# An antibody Fv against a helix-turn-helix protein

The binder covers a largely helical surface of a helix-turn-helix domain containing protein, together with an adjoining loop. The patch is polar and rich in arginine and lysine, with a tyrosine and a few aliphatic side chains among them.

Target sequence: MYIRDEDLRRNLELLLTTKSRNEIVESIKATGVKFHQYNIDRFIQGKAVSIETLKKLDKYVTVTMQLEYNH

Starting Fv: VH: EVQLVESGGGLVQPGGSLRLSCAASGFTFSRYSMNWVRQAPGKGLEWVGEILVGEIITTTHYAESVKGRFTISRDDSKNSLYLQMNSLKTEDTAVYYCARGDSYLDSDSYEEQHKMPWGQGTTVTVSS VL: DIVMTQTPLSLSVTPGQPASISCKSSQSFSPEDEDIELNWVLQKPGQSPQRLIYEVSNRVSGVPDRFSGSGSGTDFTLKISRVEAEDVGVYYCMQDLQYLTFGQGTKLEIK

Modelled complex:
């Protein structure tokens, strides 16, 4: 399931109003992948990021929004 | 022309406070992240902190040596960046520079984005 | 955190001769599919720092073509093909992938 970069960025920024970068990075790493705070910073600033970074962010945001919606 | 002008430096006793300002002109200030960098006498450059700009949020990050004592803020209506320094120590003695970071969404020309303008610096002396 | 180590820390060069400065990072800067955020910064005597090179090898507009950067992984180099008197100052390598980290600086002087 694909969403536009701008929608993904907006959702990530909304999560950052209640979650720290470190919380997000550690949650992504817990799925067994590499991830760094600079991946978030670059994406939030609208800089080009890799497709692998986008996939990791999209998965995290999708799962996290579903959990918060169901709560 | 792009300009950054720091002010607010001076002599202060250990434990004191100062507020530095950085006045920006010649670019759309609100679209840029900003940095504070310092240089102790006879020493190299040391990053102090940043304020990053997204669409919805701004976030700040600090070097461990200043975390909890220094606070970065900005006022986009005044094109100004601030550094509030509390609980100053003698090791905070330095020239303090503001430096422009990246633009949100790379909205400027490629040449402009990569310039990284710096101000002239303002001197902070923490001494008894 | 990323540590940047420069060599040499001081360099004295006859005008017209080449100069070379090395920078080594504690971590590889080749993240998958991301740009290498390795920069060179010059602080001339009595002046503010200025960026010369960004993304390893790209000159900032207005920087003379006698300055060139290269490298990959952990090892990066700044070369000046023919040193001029105006090139004196302290050269820093700087990463800006995650905040800013500077090398110790290399002081370039004219013999």
């Amino acid at each position: 399931m694909y969403i536009r970069d701008e929608d993904l960025r907006r959702n990530l920024e909304l999560l950052l109003t209640t979650k720290s970068r470190n919380e997000i990075v550690e949650s992504i790493k817990a799925t067994g992948v590499k991830f760094h705070q600079y991946n978030i910073d670059r994406f939030i600033q609208g800089k080009a990021v890799s497709i692998e970074t986008l996939k990791k962010l999209d998965k995290y945001v999708t799962v996290t929004m579903q959990l918060e919606y169901n709560h | 022309e792009v300009q950054l002008v720091e002010s607010g430096g001076g002599l202060v006793q250990p434990g004191g406070s100062l507020r530095l300002s950085c006045a920006a002109s010649g670019f759309t200030f609100s679209r840029y992240s900003m940095n504070w960098v310092r240089q102790a006498p006879g020493k190299g450059l040391e990053w102090v902190g940043e304020i990053l700009v997204g669409e919805i949020i701004t976030t700040t990050h600090y070097a461990e040596s200043v975390k909890g004592r220094f606070t970065i803020s900005r006022d986009d209506s005044k094109n100004s960046l601030y550094l509030q320094m509390n609980s100053l120590k003698t090791e905070d003695t330095a020239v303090y520079y503001c430096a422009r970071g990246d633009s949100y969404l790379d909205s400027d020309s490629y040449e402009e984005q990569h310039k990284m303008p710096w101000g002239q610096g303002t001197t902070v002396t923490v001494s008894s | 955190d990323i540590v940047m180590t420069q060599t040499p820390l001081s360099l004295s060069v006859t005008p017209g001769q080449p100069a070379s400065i090395s920078c080594k990072s504690s971590q590889s800067f080749s993240p998958e599919d991301e740009d290498i955020e390795l920069n060179w910064v010059l602080q001339k005597p009595g002046q503010s720092p200025q960026r010369l090179i960004y993304e390893v090898s790209n000159r900032v507009s207005g920087v003379p073509d006698r300055f060139s950067g290269s490298g990959s992984g952990t090892d990066f180099t700044l070369k000046i093909s023919r040193v001029e008197a105006e090139d004196v100052g302290v050269y820093y390598c700087m990463q800006d992938l995650q905040y800013l980290t500077f090398g110790q600086g290399t002081k370039l002087e004219i013999k």

Numbering runs sequentially along each chain, without an antibody numbering scheme. All structures and outcomes here are computed predictions, not measurements.

Initially, heavy-chain CDR-H2 lies against target Glu13 and CDR-H3 follows target Gln45 to Lys47, while the light chain meets target Tyr38 and Arg42. Each trial modifies the best design so far, called the reference, and is compared with it.

## CDR-H3 and CDR-L1 near target Gln45 and Arg42

Trial 1 makes heavy-chain L105Q. Leu105 rests on target Gly46 and shares a backbone hydrogen bond with Gln45. We'd expect binding on par with the reference's, so leucine stays. The variant cannot be placed reliably, leaving the glutamine's contacts unknown.

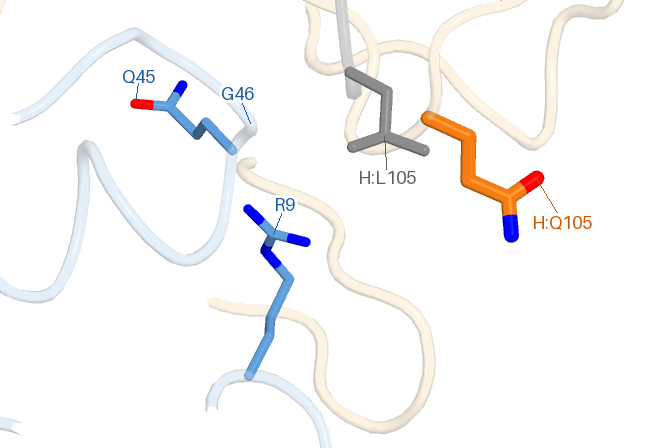
Heavy-chain L105Q near target Arg9, Gln45 and Gly46, with the old side chain gray, the new one orange and target residues blue. In every panel, a dashed line is a polar contact in that particular model; the text follows the consensus of the predictions, so the two can differ.

Trial 2 introduces light-chain D35N, where Asp35 only grazes target Arg42. Binding is predicted to stay about the same, and the reference stands. Asn35 makes no persistent contact, suggesting that the charge contributes little.

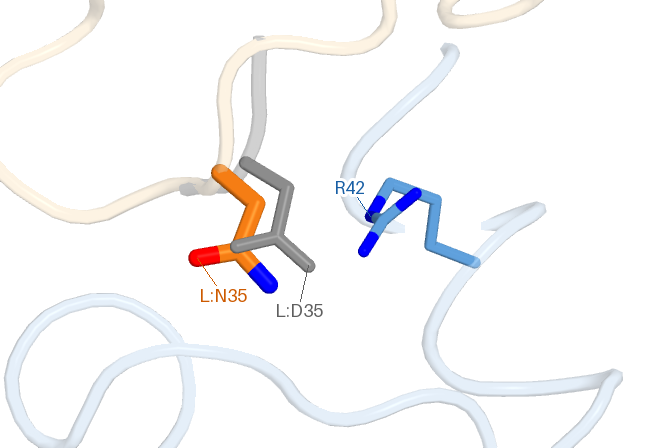
Light-chain D35N beside target Arg42.

Trial 3 removes that same side chain near target Arg42 with light-chain D35G. This does not appreciably alter modelled binding and is not kept. Gly35 has no stable partner, although light-chain Tyr99 gains a hydrogen bond to target Gln37. The aspartate looks dispensable.

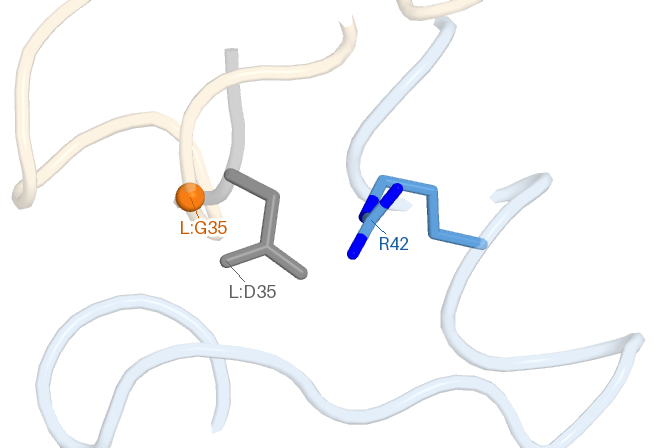
Light-chain D35G beside target Arg42.

Trial 4 makes heavy-chain Y104F, taking the hydroxyl from a ring that lies against target Gln45. The prediction is a better binder, which becomes the reference. Phe104 touches both Arg9 and Gln45 of the target. Heavy-chain Leu52 and Glu55 gain contact with target Gln45 and Arg10 respectively, while heavy-chain Ile56 leaves target Leu14 and light-chain Glu34 loses its hydrogen bond to target Thr53. The less polar ring may settle more easily against these long side chains.

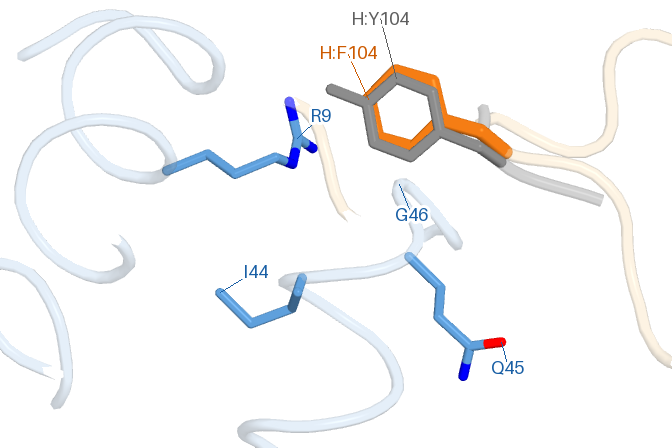
Heavy-chain Y104F among target Arg9, Ile44, Gln45 and Gly46.

Trial 5 tests light-chain P31S, replacing a proline that leans on target Tyr38. This likely leaves complex formation unaffected, and proline stays. Ser31 has no lasting contact, so the proline's packing seems to matter little.

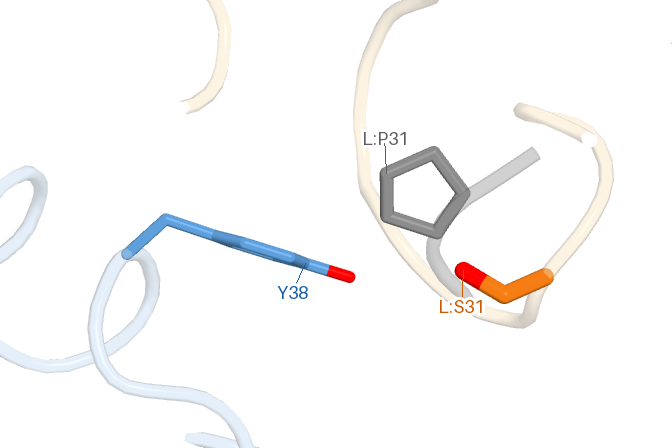
Light-chain P31S near target Tyr38, with the old binder superposed on the new pose.

## CDR-H2 at target Glu13, and the surrounding loops

Trial 6 pairs heavy-chain I57N and D102Q. Ile57 packs against target Glu13 and Leu16, its backbone hydrogen-bonding to Glu13, while Asp102 forms a salt bridge with target Lys47. We'd expect far weaker binding than the reference's, and the pair is dropped. No dependable pose emerges. Losing either nonpolar packing or the charge pair could be responsible.

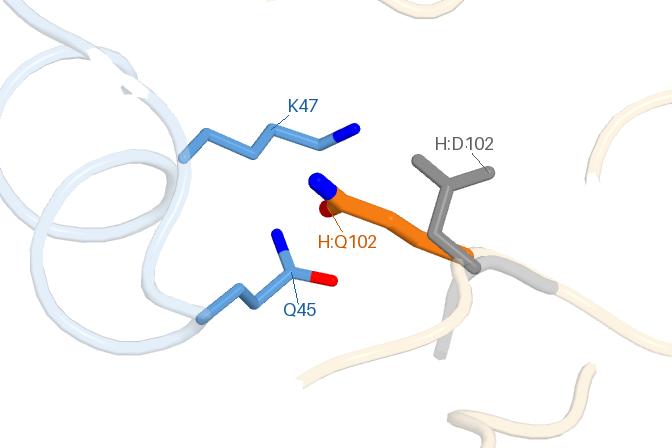
Heavy-chain D102Q near target Gln45 and Lys47, with the variant superposed on the earlier pose.

Trial 7 combines heavy-chain I57W and L105T with light-chain E32L. Ile57 sits on target Glu13 and Leu16, Leu105 meets target Gln45 and Gly46, and Glu32 brushes target Lys34 and Ser50. With these introduced, predicted binding weakens sharply, and none is kept. The pose is uncertain. Tryptophan may be too bulky here, but its effect is not isolated.

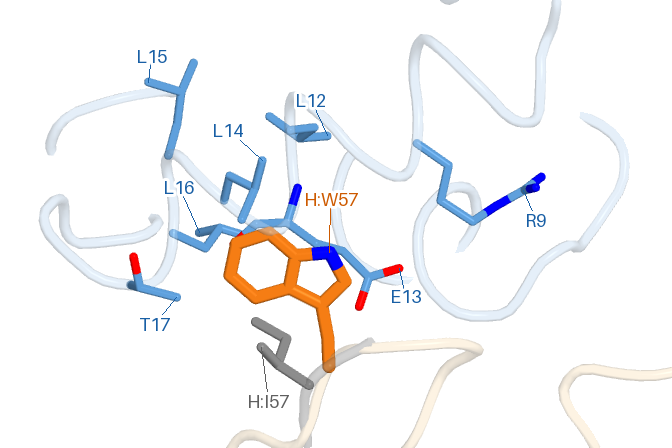
Heavy-chain I57W near target Glu13, Leu14 and Leu16, with the variant superposed on the earlier pose.

Trial 8 makes heavy-chain G54I, at a glycine just within reach of target Glu13 and Ile44. This greatly reduces modelled binding, so glycine stays. With no trustworthy pose, we can only infer that a branched side chain crowds the site or strains the loop.

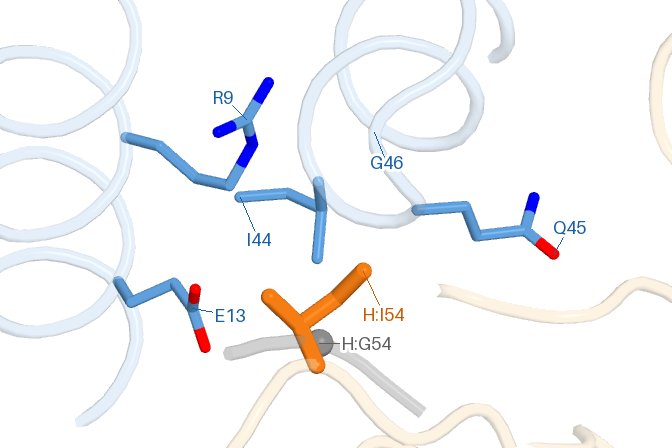
Heavy-chain G54I near target Glu13 and Ile44, with the variant superposed on the earlier pose.

Trial 9 joins heavy-chain I57N with light-chain Q98K. Ile57 contacts target Glu13 and Leu16, and Gln98 lies against target Tyr38. The prediction is a far worse binder, which is set aside. Its placement is unresolved. Asn57 is shared with trial 6 and so falls under suspicion, although lysine may also suit this basic surface poorly.

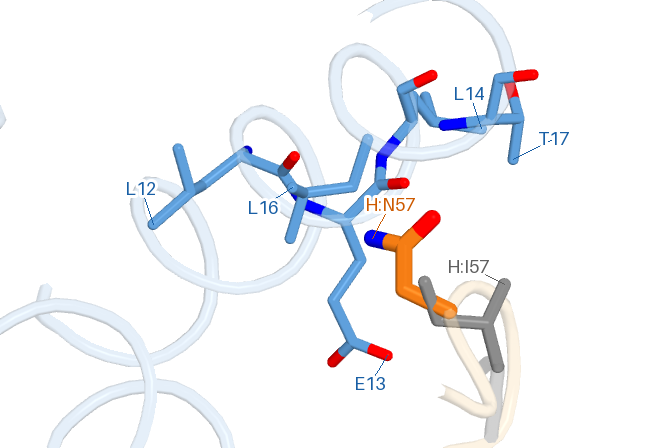
Heavy-chain I57N near target Glu13 and Leu16, with the variant superposed on the earlier pose.

## CDR-H3 and its neighbours along target Gln45 to Ala48

Trial 10 brings together heavy-chain G101E and L105Y and light-chain D96S. Neither Gly101 nor Asp96 holds a target contact, while Leu105 meets target Gln45 and Gly46. The combination likely favors complex formation and becomes the reference.

Glu101 takes over the salt bridge to target Lys47 from heavy-chain Asp102. Tyr105 spreads across target Arg9 and Ile44 to Gly46, hydrogen-bonding to Arg9 and the Ile44 backbone. Ser96 has no regular partner, but heavy-chain Ile56, Ile57 and Phe104 gain packing. The tyrosine's reach and the relocated bridge are plausible contributors, though neither is tested alone.

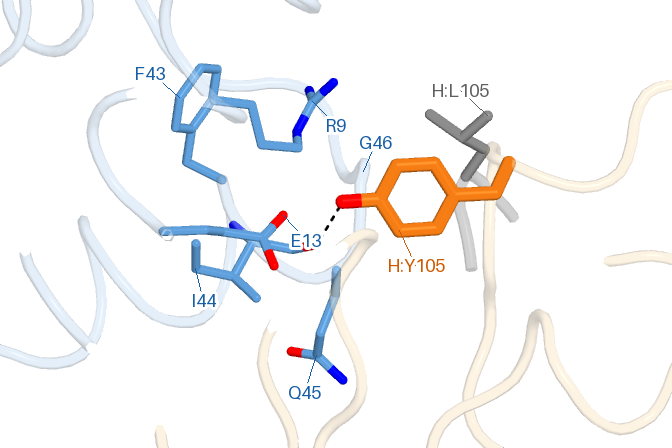
Heavy-chain L105Y among target Arg9, Ile44, Gln45 and Gly46.

Trial 11 makes heavy-chain F104L, where the ring now rests on target Gly46 and Lys47. We'd expect binding comparable to the reference's, so phenylalanine stays. Leu104 packs against target Lys47 and Ala48 and pairs its backbone with Gly46. Aromaticity appears unnecessary here.

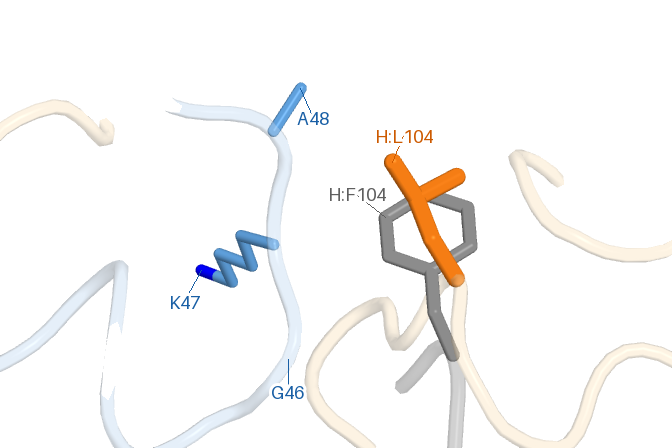
Heavy-chain F104L beside target Gly46, Lys47 and Ala48.

Trial 12 combines heavy-chain S33F and D102S with light-chain Q98F. Ser33 and Gln98 hydrogen-bond to target Gln45 and Gln37 respectively, while Asp102 now only skims target Lys47. Binding is predicted to weaken greatly, and the reference stands. No reliable pose is found, but replacing hydrogen-bonding side chains with bulky rings could both remove bonds and cause crowding.

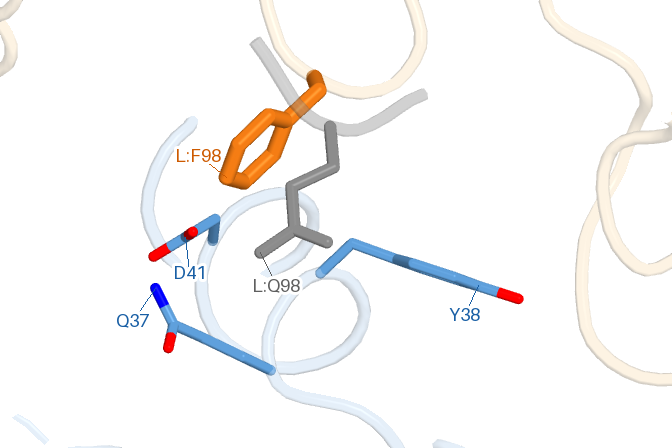
Light-chain Q98F near target Gln37, Tyr38 and Asp41.

## The light chain at target Tyr38, with the heavy-chain loops

Trial 13 makes heavy-chain G54A with light-chain D33F and L97V. Gly54 lightly touches target Glu13 and Ile44, Asp33 grazes target Ser50 and Glu52, and Leu97 packs against target Tyr38. Together they reduce predicted binding and are not kept. Ala54 retains the glancing contacts, Phe33 reaches target Tyr38, and Val97 merely brushes target Arg42. The hydrogen bond to target Arg21 passes from heavy-chain His61 to Thr59. Lost leucine packing or a shifted pose may explain the decline.

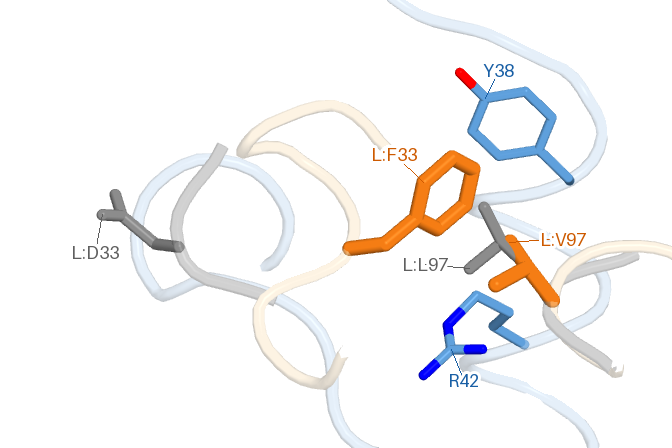
Light-chain D33F and L97V near target Tyr38 and Arg42, with the old binder superposed on the new pose.

Trial 14 pairs heavy-chain E55N with light-chain P31I. Glu55 hydrogen-bonds through its backbone to target Glu13, despite their like charges, and Pro31 rests on target Tyr38. This is probably a far worse binder by the prediction, and it is dropped. Any relief of repulsion seems insufficient, and without a credible pose the contacts cannot explain the loss.

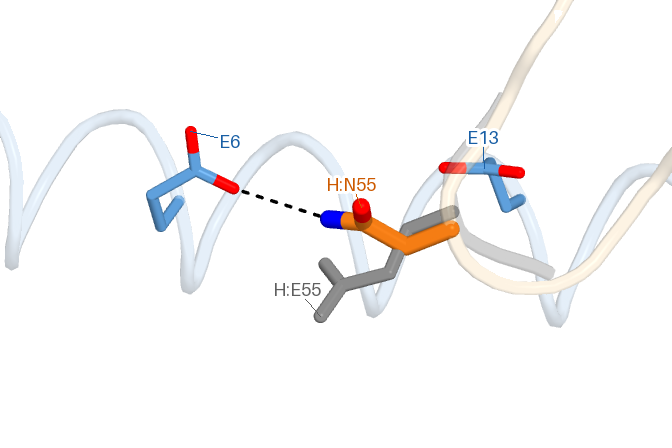
Heavy-chain E55N near target Glu6 and Glu13.

Trial 15 changes the same proline on target Tyr38 with light-chain P31D. This likely leaves complex formation about unchanged, and the reference stands. Asp31 hydrogen-bonds to target Tyr38 while light-chain Gln98 loses its bond to target Gln37, perhaps an even trade.

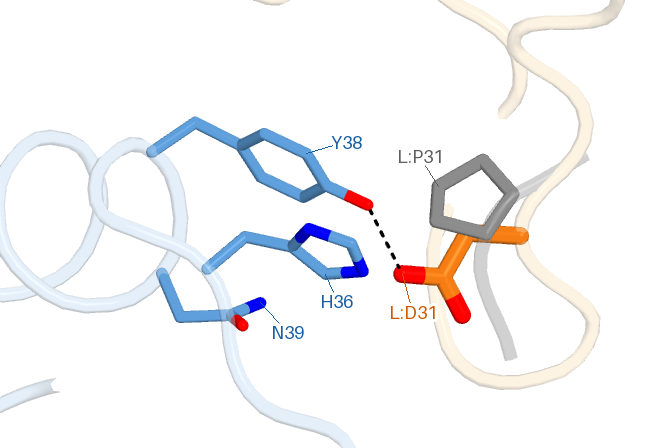
Light-chain P31D near target His36, Tyr38 and Asn39.

Trial 16 combines heavy-chain S103N with light-chain P31D. Ser103 just reaches target Gln45, and Pro31 lies on target Tyr38. We'd expect far stronger binding than the reference's, and both substitutions are kept.

Asp31 both packs against and hydrogen-bonds to target Tyr38, while Asn103 only skims target Gln45 and Gly46. Heavy-chain Phe104 gains a backbone hydrogen bond with target Gly46, and heavy-chain Ser33 and Leu52 gain packing, although Ile56 and Tyr105 of that chain give up some contacts. Since P31D alone is neutral, Asn103 appears to matter, by itself or jointly with Asp31. Its slight contacts do not explain the gain, so it may act by reshaping CDR-H3.

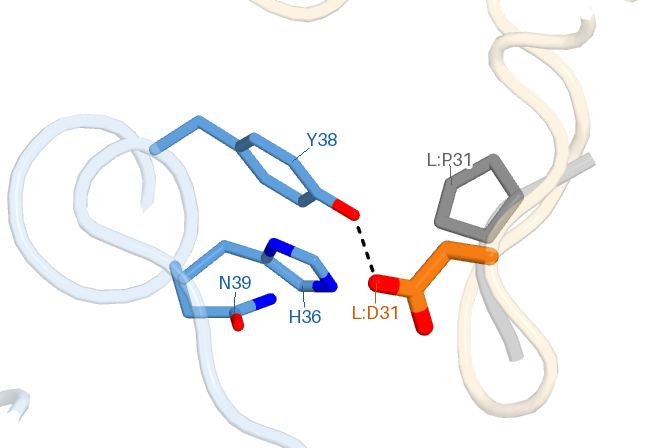
Light-chain P31D beside target His36, Tyr38 and Asn39.

## The whole interface

The best design comes from trial 16 and carries heavy-chain G101E, S103N, Y104F and L105Y with light-chain P31D and D96S. It is predicted to bind far better than the start, with moderate confidence in the modelled interface.

Final Fv: VH: EVQLVESGGGLVQPGGSLRLSCAASGFTFSRYSMNWVRQAPGKGLEWVGEILVGEIITTTHYAESVKGRFTISRDDSKNSLYLQMNSLKTEDTAVYYCAREDNFYDSDSYEEQHKMPWGQGTTVTVSS VL: DIVMTQTPLSLSVTPGQPASISCKSSQSFSDEDEDIELNWVLQKPGQSPQRLIYEVSNRVSGVPDRFSGSGSGTDFTLKISRVEAEDVGVYYCMQSLQYLTFGQGTKLEIK

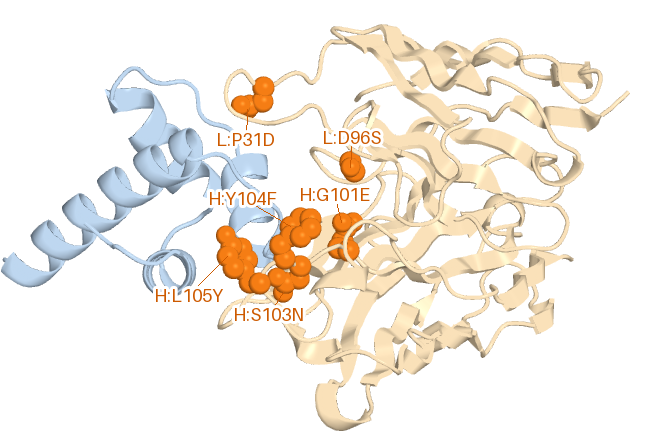
The final complex, with the target pale blue, the binder pale orange and side chains that differ from the start as orange spheres.

The predictions favor a heavy-chain CDR-H3 that follows the target loop around Gly46. It offers an acid to target Lys47, a nonpolar phenylalanine or leucine at 104, and Asn103 alongside. Its Tyr105, introduced only in combination, ends up packed against target Arg9 and hydrogen-bonded to Asp5.

On the light-chain side, the favored design surrounds target Tyr38 with Asp31, Leu97 and Gln98, and pairs Glu37 and Asp33 with target Arg42 and Lys56. Light-chain position 35 appears tolerant.

The predictions also favor preserving heavy-chain CDR-H2, with glycine at 54, backbone hydrogen bonds from 55 to 57 to target Glu13, and isoleucines against target Leu14 and Leu16. The clearest thing to avoid is a bulky branched residue at heavy-chain 54. Polar or oversized replacements for heavy-chain Ile57, and a large ring at heavy-chain Ser33, also look risky, though that evidence comes only from combined substitutions.